# Side chain by side chain: an antibody Fv against a Nostoc DUF433 protein

The target is a DUF433 domain-containing protein from Nostoc.

Target sequence: MDWRQYIHSDPKILLGKPTVKGTRLSVEFLLGLFAAGWTQQQVLENYPTLSSEALRAVFTFTAECMREESLYTLPLLSEAG

Starting Fv, numbered sequentially along each chain: VH: QVQLVQSGAEVKKPGSSVKVSCKASGGSFIYSEVSWVRQAPGQGLEYLGYILIAEDYSNYNEKFKGRVTITADKSTSTAYMELSSLRSEDTAVYYCARNAAPKMSTASPLSVWGQGTMVTVSS VL: DVVMTQSPLSLPVTLGQPASISCRSSQSLLNINGINLLNWFQQRPGQSPRRLIYKGSTRDSGVPDRFSGSGSGTDFTLKISRVEAEDVGVYYCMQDFDYLDTFGQGTKLEIK

In silico complex, binder last:
């Protein structure tokens, strides 16, 4: 899926943190709810501006960020060493 | 059960400040957004701004920028709205509102409202 | 800023008859997730506002089914199928699409 359809940065919302379009909900905040033991159903019921597709985009975006940080770690070692 | 209890009515002189409290009970305060709305006598509802508790991030209506400050104290589950440089036009009932945000149940901004705090600005 | 415009501003209705309130926004309130970020509130005389409808058409808990919301994008309608005496009050639409919420001017519903 193309997470760019759902995730953006708007300087008027949370100083430009990655957020779900059409919400004030940051990727970081949403991941934190899951880390605190929330289920997808609980998240969608408590934040009705979200969809299951938007939540998949949160995870897709995060997974791509993690992949790039692994690659970034390799470039970072190259830059430091 | 989610409830919001606001501080009592205030009478203020022009040029002073007021700080209205909004104590939340029930639900998880940290996962909430708290909004502030006012209503001048005989007028409609006017949105002042909000605070995202977990993010400690506040945003304000440009009309009030520089005069309004919205904060929260997580340890007491209390949100605050402070309006400075008061004028007679600021005479209004001030409401706080939040969604109920336990792990389950209904969530949406402005689903639970406080009882309102009358602020009267007169010389 | 998103401007919310209600009509009518005053709505006298005979008991038991239907009522309809229109709300128009200056920009579309339909987000990328297919959700209309439009809410309806009721304020009875002397009371705090109460949410009736969110997401354009979803009734809040405890709201009678004679209240319904419809519309999408820029045009929304609140309908009361049969007006009752307790429905007297002021009705507001509100958008929560933009970075800050905004209200319509309010519609005062009265029994004539």
């Amino acid at each position: 899926m193309d997470w760019r359809q759902y995730i953006h940065s708007d300087p008027k919302i949370l100083l430009g943190k990655p957020t779900v379009k059409g919400t004030r909900l940051s990727v970081e905040f949403l991941l934190g709810l899951f880390a605190a033991g929330w289920t997808q159903q609980q998240v969608l019921e408590n934040y009705p501006t979200l969809s299951s597709e938007a939540l998949r985009a949160v995870f897709t975006f995060t997974a791509e960020c993690m992949r790039e940080e692994s690659l970034y770690t390799l470039p970072l070692l190259s830059e430091a060493g | 059960q989610v409830q919001l209890v606001q501080s009592g009515a205030e009478v203020k002189k022009p040029g002073s400040s007021v700080k209205v409290s909004c104590k939340a009970s029930g639900g998880s305060f940290i996962y909430s957004e708290v909004s502030w709305v006012r209503q001048a006598p005989g007028q409609g509802l006017e949105y002042l701004g909000y605070i995202l508790i977990a993010e400690d991030y506040s945003n304000y209506n440009e009309k009030f920028k520089g005069r309004v400050t919205i904060t929260a104290d997580k340890s007491t589950s209390t949100a605050y709205m402070e309006l400075s440089s008061l004028r007679s036009e600021d005479t209004a009932v001030y409401y706080c509102a939040r969604n109920a945000a336990p792990k389950m149940s209904t969530a949406s901004p402005l689903s639970v409202w406080g009882q309102g705090t009358m602020v009267t600005v007169s010389s | 800023d998103v401007v919310m415009t209600q009509s009518p501003l005053s709505l006298p209705v005979t008991l038991g008859q239907p009522a309809s309130i229109s709300c128009r926004s200056s920009q579309s309130l339909l987000n990328i997730n297919g959700i209309n970020l439009l809410n309806w509130f009721q304020q009875r005389p002397g009371q705090s506002p109460r949410r009736l409808i969110y997401k354009g058409s979803t009734r809040d808990s405890g709201v009678p089914d004679r209240f319904s919301g419809s519309g999408s994008g820029t045009d929304f309608t609140l309908k009361i199928s049969r007006v009752e005496a307790e429905d007297v009050g002021v009705y507001y639409c509100m958008q929560d699409f933009d970075y800050l919420d905004t209200f319509g001017q309010g519609t005062k519903l009265e029994i004539k």

Every structure and effect on binding here comes from a prediction model's assessment of the interface, not from measurement.

## The VL loops and CDR-H2

Q: What do VL N33->L and VL K55->V do to the starting design, our first reference?

A: Predicted binding stays about the same, so the reference stands. In CDR-L1, N33 hydrogen bonds to target S51 and the T49 backbone, whereas leucine rests against target Y6. In CDR-L2, valine gives up lysine's contact with target P48 and only grazes T49. The new nonpolar contact may offset these losses.

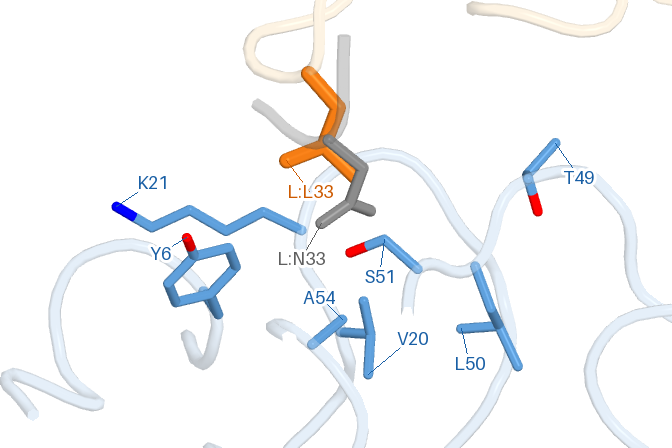
VL N33->L near target Y6, T49 and S51, with the old side chain gray, the new one orange and target residues blue. Each close-up shows one of several predicted models, with close polar atoms joined by dashes; the discussion ignores those that don't recur across predictions.

Q: How does VH Y50->T fare alongside VL L37->Y?

A: The variant comes out behind in the prediction. VH Y50 lies against target R24 and hydrogen bonds to it, while VL L37 meets target T49. Threonine may be too short, or tyrosine too bulky, but the variant cannot be placed reliably and neither mutation is isolated.

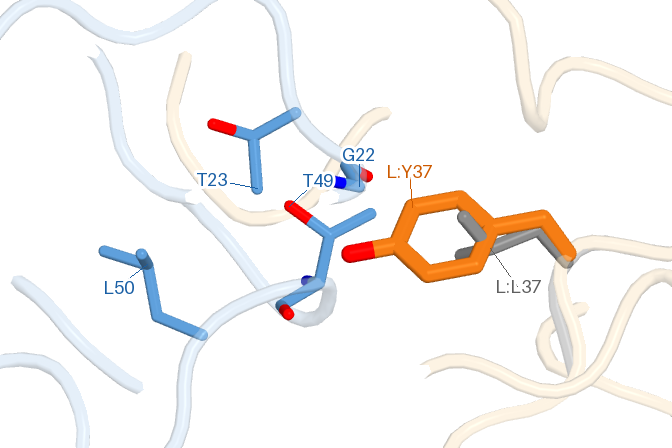
VL L37->Y, laid onto the reference pose, near target G22 and T49.

Q: What about VH N59->E with VL Y54->M?

A: This pair is predicted to impair binding. In the reference, VH N59 hydrogen bonds to the target K12 backbone, and the framework residue VL Y54 sits against target P48. Glutamate lacks asparagine's hydrogen bond donor, and methionine lacks a ring to lay against proline. Either could matter, though the new geometry is uncertain.

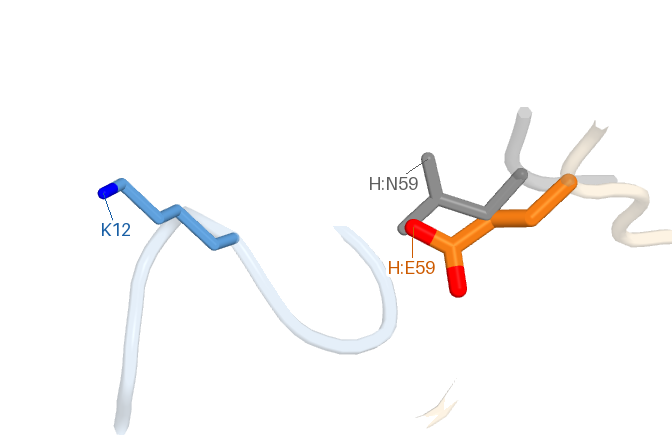
VH N59->E beside target K12.

## CDR-H3, CDR-H2 and CDR-L1

Q: Does VH S108->P make a difference?

A: The prediction is essentially level, and serine stays. Neither residue keeps a steady hold on the target from this CDR-H3 position. Nearby VH A101 gains a contact with target N46, without evident benefit.

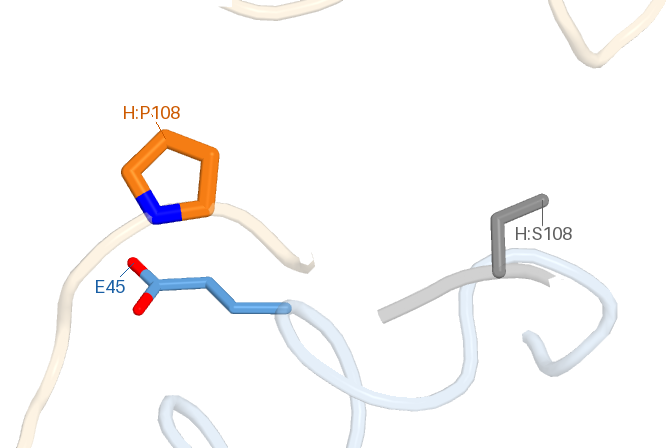
VH S108->P near target E45, with the old binder laid onto the new pose.

Q: What happens with VH Y50->Q alone?

A: It is expected to reduce affinity. Glutamine can form hydrogen bonds, but it cannot reproduce the aromatic face that tyrosine offers target R24. No dependable binding mode emerges, so the ring's importance is an inference, albeit one that also fits the threonine variant.

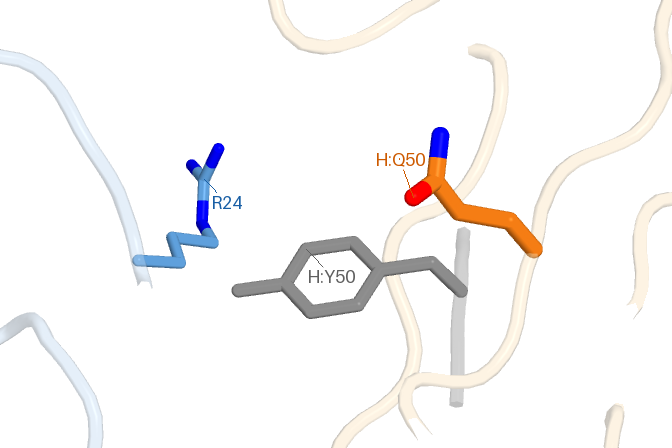
VH Y50->Q beside target R24.

Q: How do VH K103->T and VL N31->Q perform together?

A: They come out ahead in the prediction, and the variant becomes the reference. Threonine loses lysine's contact with target W38 but keeps the hydrogen bond from its own backbone to target N46. In CDR-L1, the longer glutamine bonds to the backbone of target K21 instead of T49. VH L52 also gains contact with target R24, and VH P102 with target N46. Neither mutation can be credited alone.

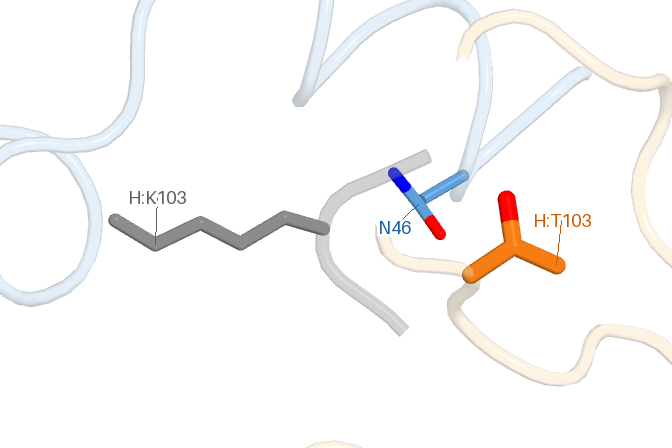
VH K103->T near target N46, with the old binder laid onto the new pose.

Q: What is the effect of VH Y57->I?

A: The variant falls far behind in the prediction. This CDR-H2 tyrosine covers target L14 and L15 and hydrogen bonds to the L14 backbone. Isoleucine yields no trustworthy placement. It is shorter and has no hydroxyl, which suggests that this target loop needs more than a greasy partner.

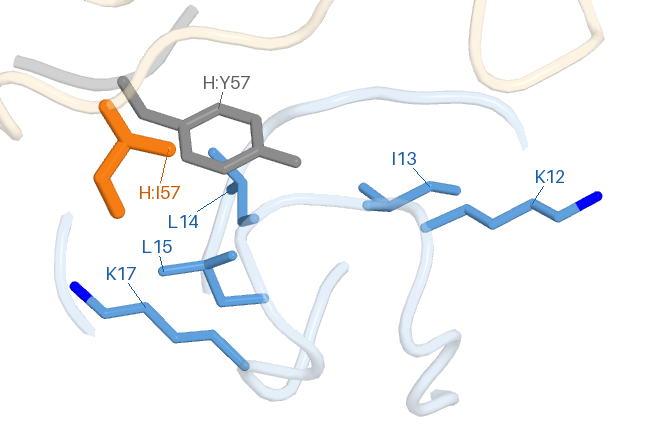
VH Y57->I beside target K12, L14 and L15.

Q: And VH L52->W?

A: It is predicted to impair binding. Leucine, in CDR-H2, touches target L14 and R24. Tryptophan leaves L14, spreads across target R24, L25 and F29, and hydrogen bonds to the R24 backbone. Meanwhile, VH E33 no longer nestles against R24. The large ring may disturb the fit around that arginine by more than its new contacts repay.

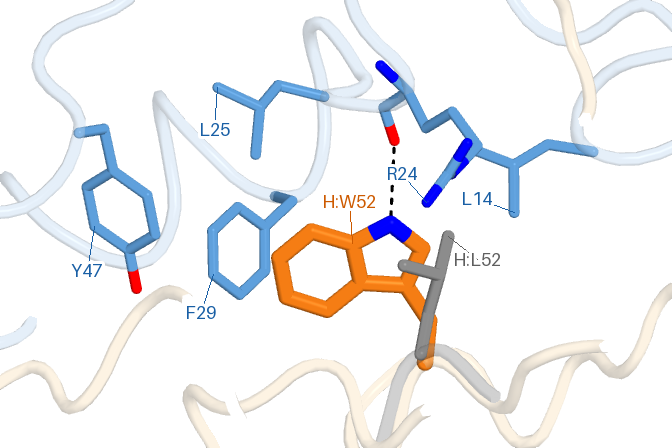
VH L52->W among target L14, R24, L25 and F29.

Q: Where does VH Y50->E with VH P102->T land?

A: Affinity is expected to drop sharply. The mutations remove the tyrosine beside target R24 and the CDR-H3 proline against target N46 and Y47, and the resulting complex is poorly defined. Glutamate might seem a natural partner for arginine, but every variant lacking the VH Y50 ring has trailed. Threonine's share of the loss is unknown.

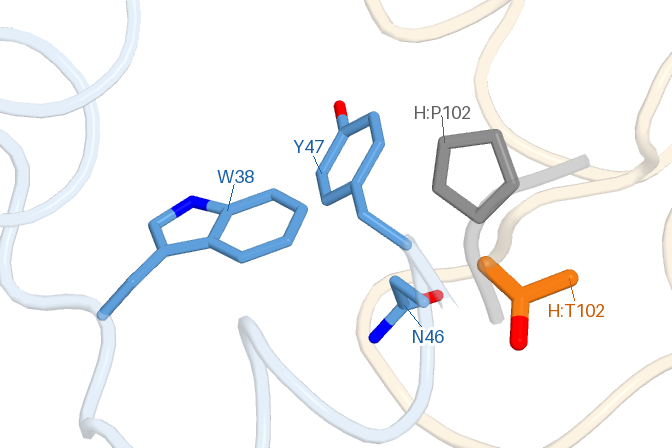
VH P102->T, laid onto the reference pose, near target W38, N46 and Y47.

Q: What follows from VH A101->V with VH P102->N?

A: The pair is predicted to improve binding and joins the reference. Alanine only brushes target N46, whereas valine settles against both N46 and Y47. Asparagine gives up proline's contacts with those residues and hydrogen bonds to N46 through its own backbone. Plausibly, valine takes over the packing while its neighbor supplies a backbone NH that proline lacks, though the two are not tested separately.

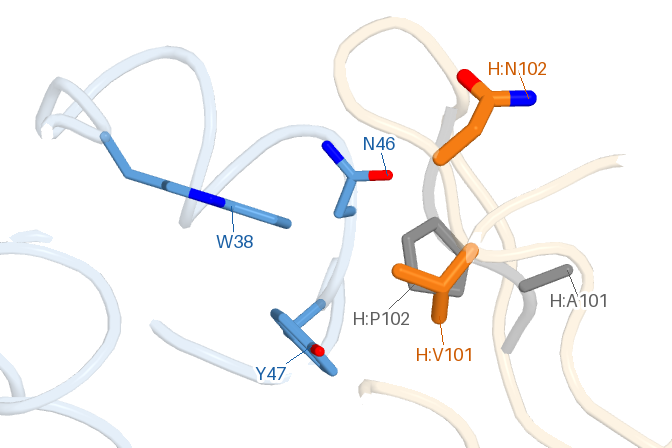
VH A101->V and P102->N near target W38, N46 and Y47.

## The VH loops and CDR-L2

Q: How about VH Y31->D with VH L52->I?

A: Predicted binding is severely impaired. In CDR-H1, Y31 lies on a hydrophobic patch formed by target F29, L33 and W38, where a small, charged aspartate is probably a poor match. Isoleucine's different branching could also upset the fit at target L14 and R24. Without a credible structure, both explanations are tentative.

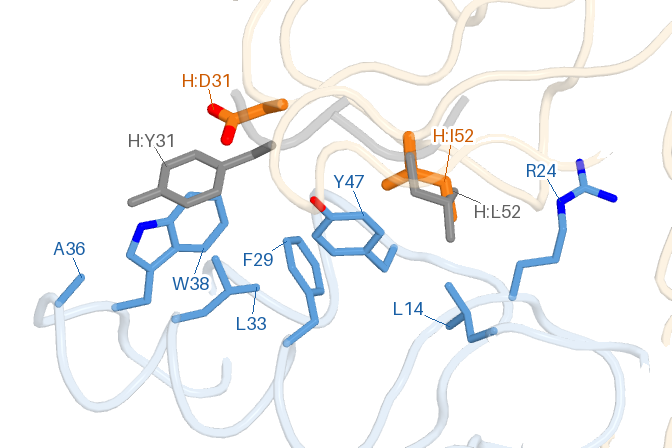
VH Y31->D and L52->I near target L14, R24, F29, L33 and W38.

Q: What does VH T103->K, a return to the starting residue, do?

A: It is expected to enhance affinity and is carried forward. Threonine only skims target W38, Q42 and N46. Lysine lays its long chain against W38 and Q42, hydrogen bonds to the target A36 backbone, and bonds to Q42 through its own backbone. That reach seems to outweigh losses elsewhere, including the salt bridge from VH E55 to target K17. It also hints that VL N31->Q drove the earlier gain, although CDR-H3 has changed since then.

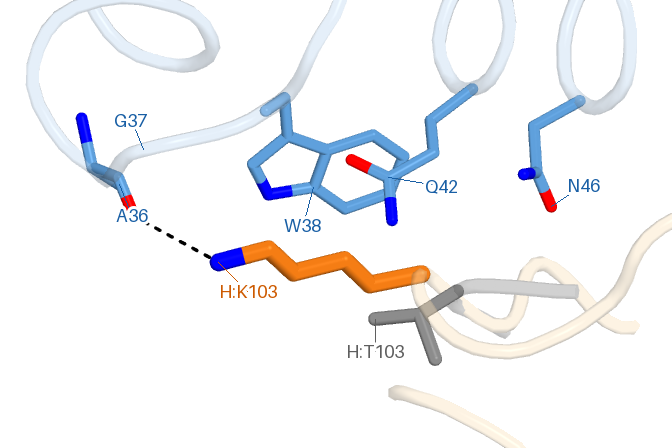
VH T103->K near target A36, W38 and Q42.

Q: Does the charge reversal VL K55->D matter?

A: The prediction hardly moves, and lysine remains. Lysine makes only glancing contact with target P48, and aspartate does little more at P48 and T49. Charge appears unimportant at this CDR-L2 position, consistent with the earlier valine variant.

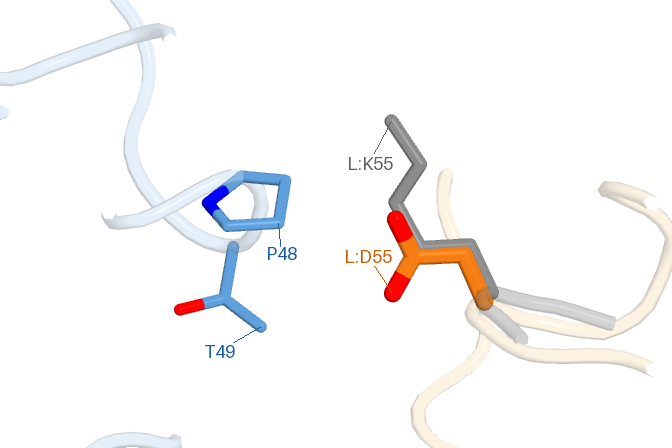
VL K55->D near target P48 and T49.

Q: What comes of VH S28->D?

A: This variant comes out ahead in the prediction and becomes the reference. In CDR-H1, serine has no lasting target contact, and aspartate just reaches target W38. Elsewhere, VL K55 gains a hydrogen bond to the target P48 backbone, while VL Q31 loses its bond to target K21 and VH P109 leaves target N46. These shifts do not clearly explain the gain.

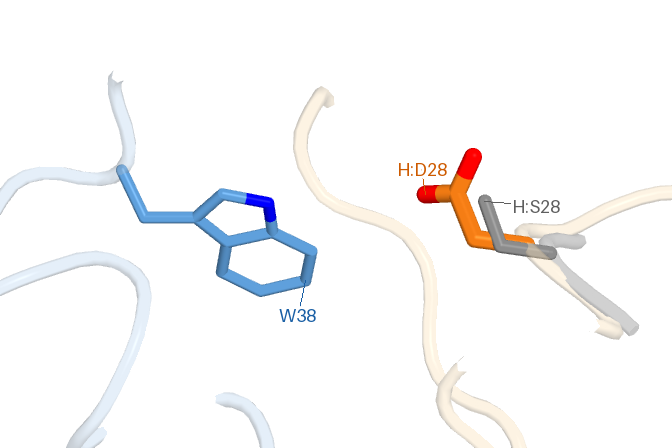
VH S28->D near target W38.

## Across the VH and VL surfaces

Q: How do VH Y31->F and VL L37->S compare with the reference?

A: Expected affinity is about unchanged, and neither is kept. Phenylalanine preserves the contacts with target F29, L33 and W38, plus the bond from its backbone to target Y47, so the hydroxyl looks dispensable. Serine gives up most of leucine's contact with target G22 and T49. VL Q31 and F97 move against G22, perhaps compensating, while some VH contacts with target R24 and K12 disappear.

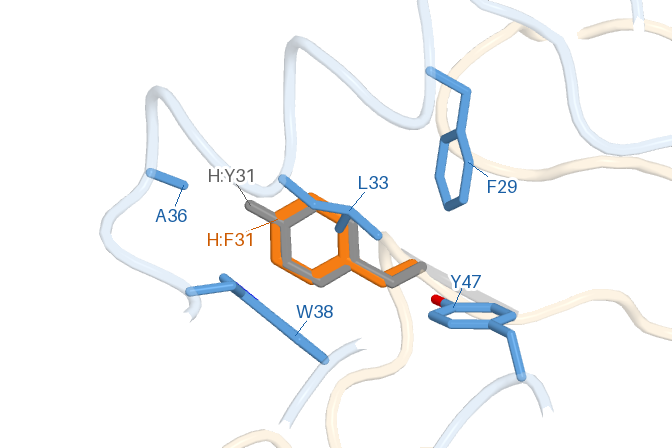
VH Y31->F among target F29, L33, W38 and Y47.

Q: What results from VH L110->F with VL D101->I?

A: The prediction puts this variant far behind. In CDR-H3, phenylalanine loses leucine's contact with target P48. In CDR-L3, isoleucine cannot keep aspartate's salt bridge to target R24, and the VL Y99 backbone loses its bond to that arginine too. VL D96 forms a substitute bridge, apparently not enough. Either mutation could contribute to the loss.

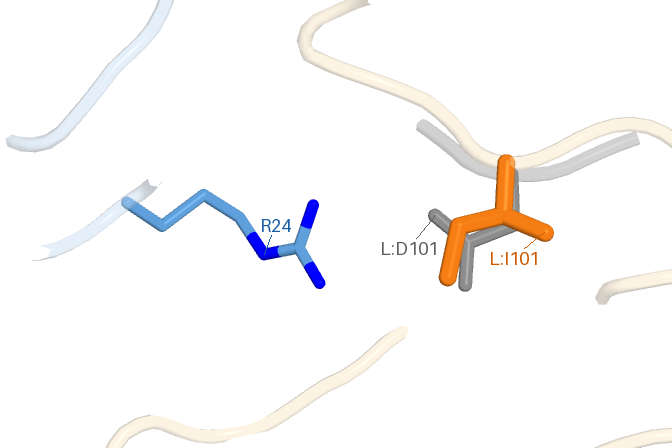
VL D101->I beside target R24.

## The whole interface

The best design carries VH S28->D, VH A101->V, VH P102->N and VL N31->Q, with VH K103 restored. It comes out far ahead of the start in the prediction, and its interface is modelled with confidence.

Final Fv: VH: QVQLVQSGAEVKKPGSSVKVSCKASGGDFIYSEVSWVRQAPGQGLEYLGYILIAEDYSNYNEKFKGRVTITADKSTSTAYMELSSLRSEDTAVYYCARNAVNKMSTASPLSVWGQGTMVTVSS VL: DVVMTQSPLSLPVTLGQPASISCRSSQSLLQINGINLLNWFQQRPGQSPRRLIYKGSTRDSGVPDRFSGSGSGTDFTLKISRVEAEDVGVYYCMQDFDYLDTFGQGTKLEIK

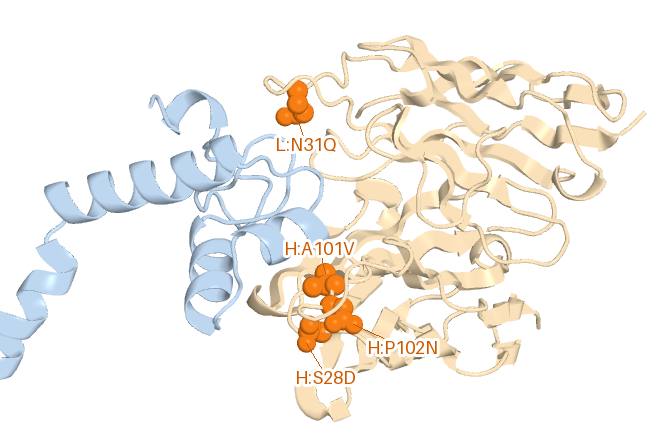
The final complex, with the target pale blue, the binder pale orange and side chains that differ from the start as orange spheres.

The predictions favor a binder that surrounds target R24 with acids at VH 33 and VL 101, tyrosine at VH 50, and leucine rather than tryptophan at VH 52. They also favor tyrosine at VH 57 against target L14 and L15, and an aromatic ring at VH 31 over target F29, L33 and W38.

In CDR-H3, the preferred combination is VH V101 and N102 at target N46 and Y47, with a long lysine at VH 103 reaching target A36 and Q42. Aspartate at VH 28 is favored for unclear reasons. VL Q31, VH N59, and the cover that VH L110 and VL Y54 give target P48 also look worth keeping, though that evidence comes from paired mutations. VL 33, VL 55 and VH 108 appear more tolerant.

What the predictions discourage is removing the VH aromatic rings at 31, 50 and 57, putting charge on the hydrophobic patch, and crowding target R24 or taking away its partners.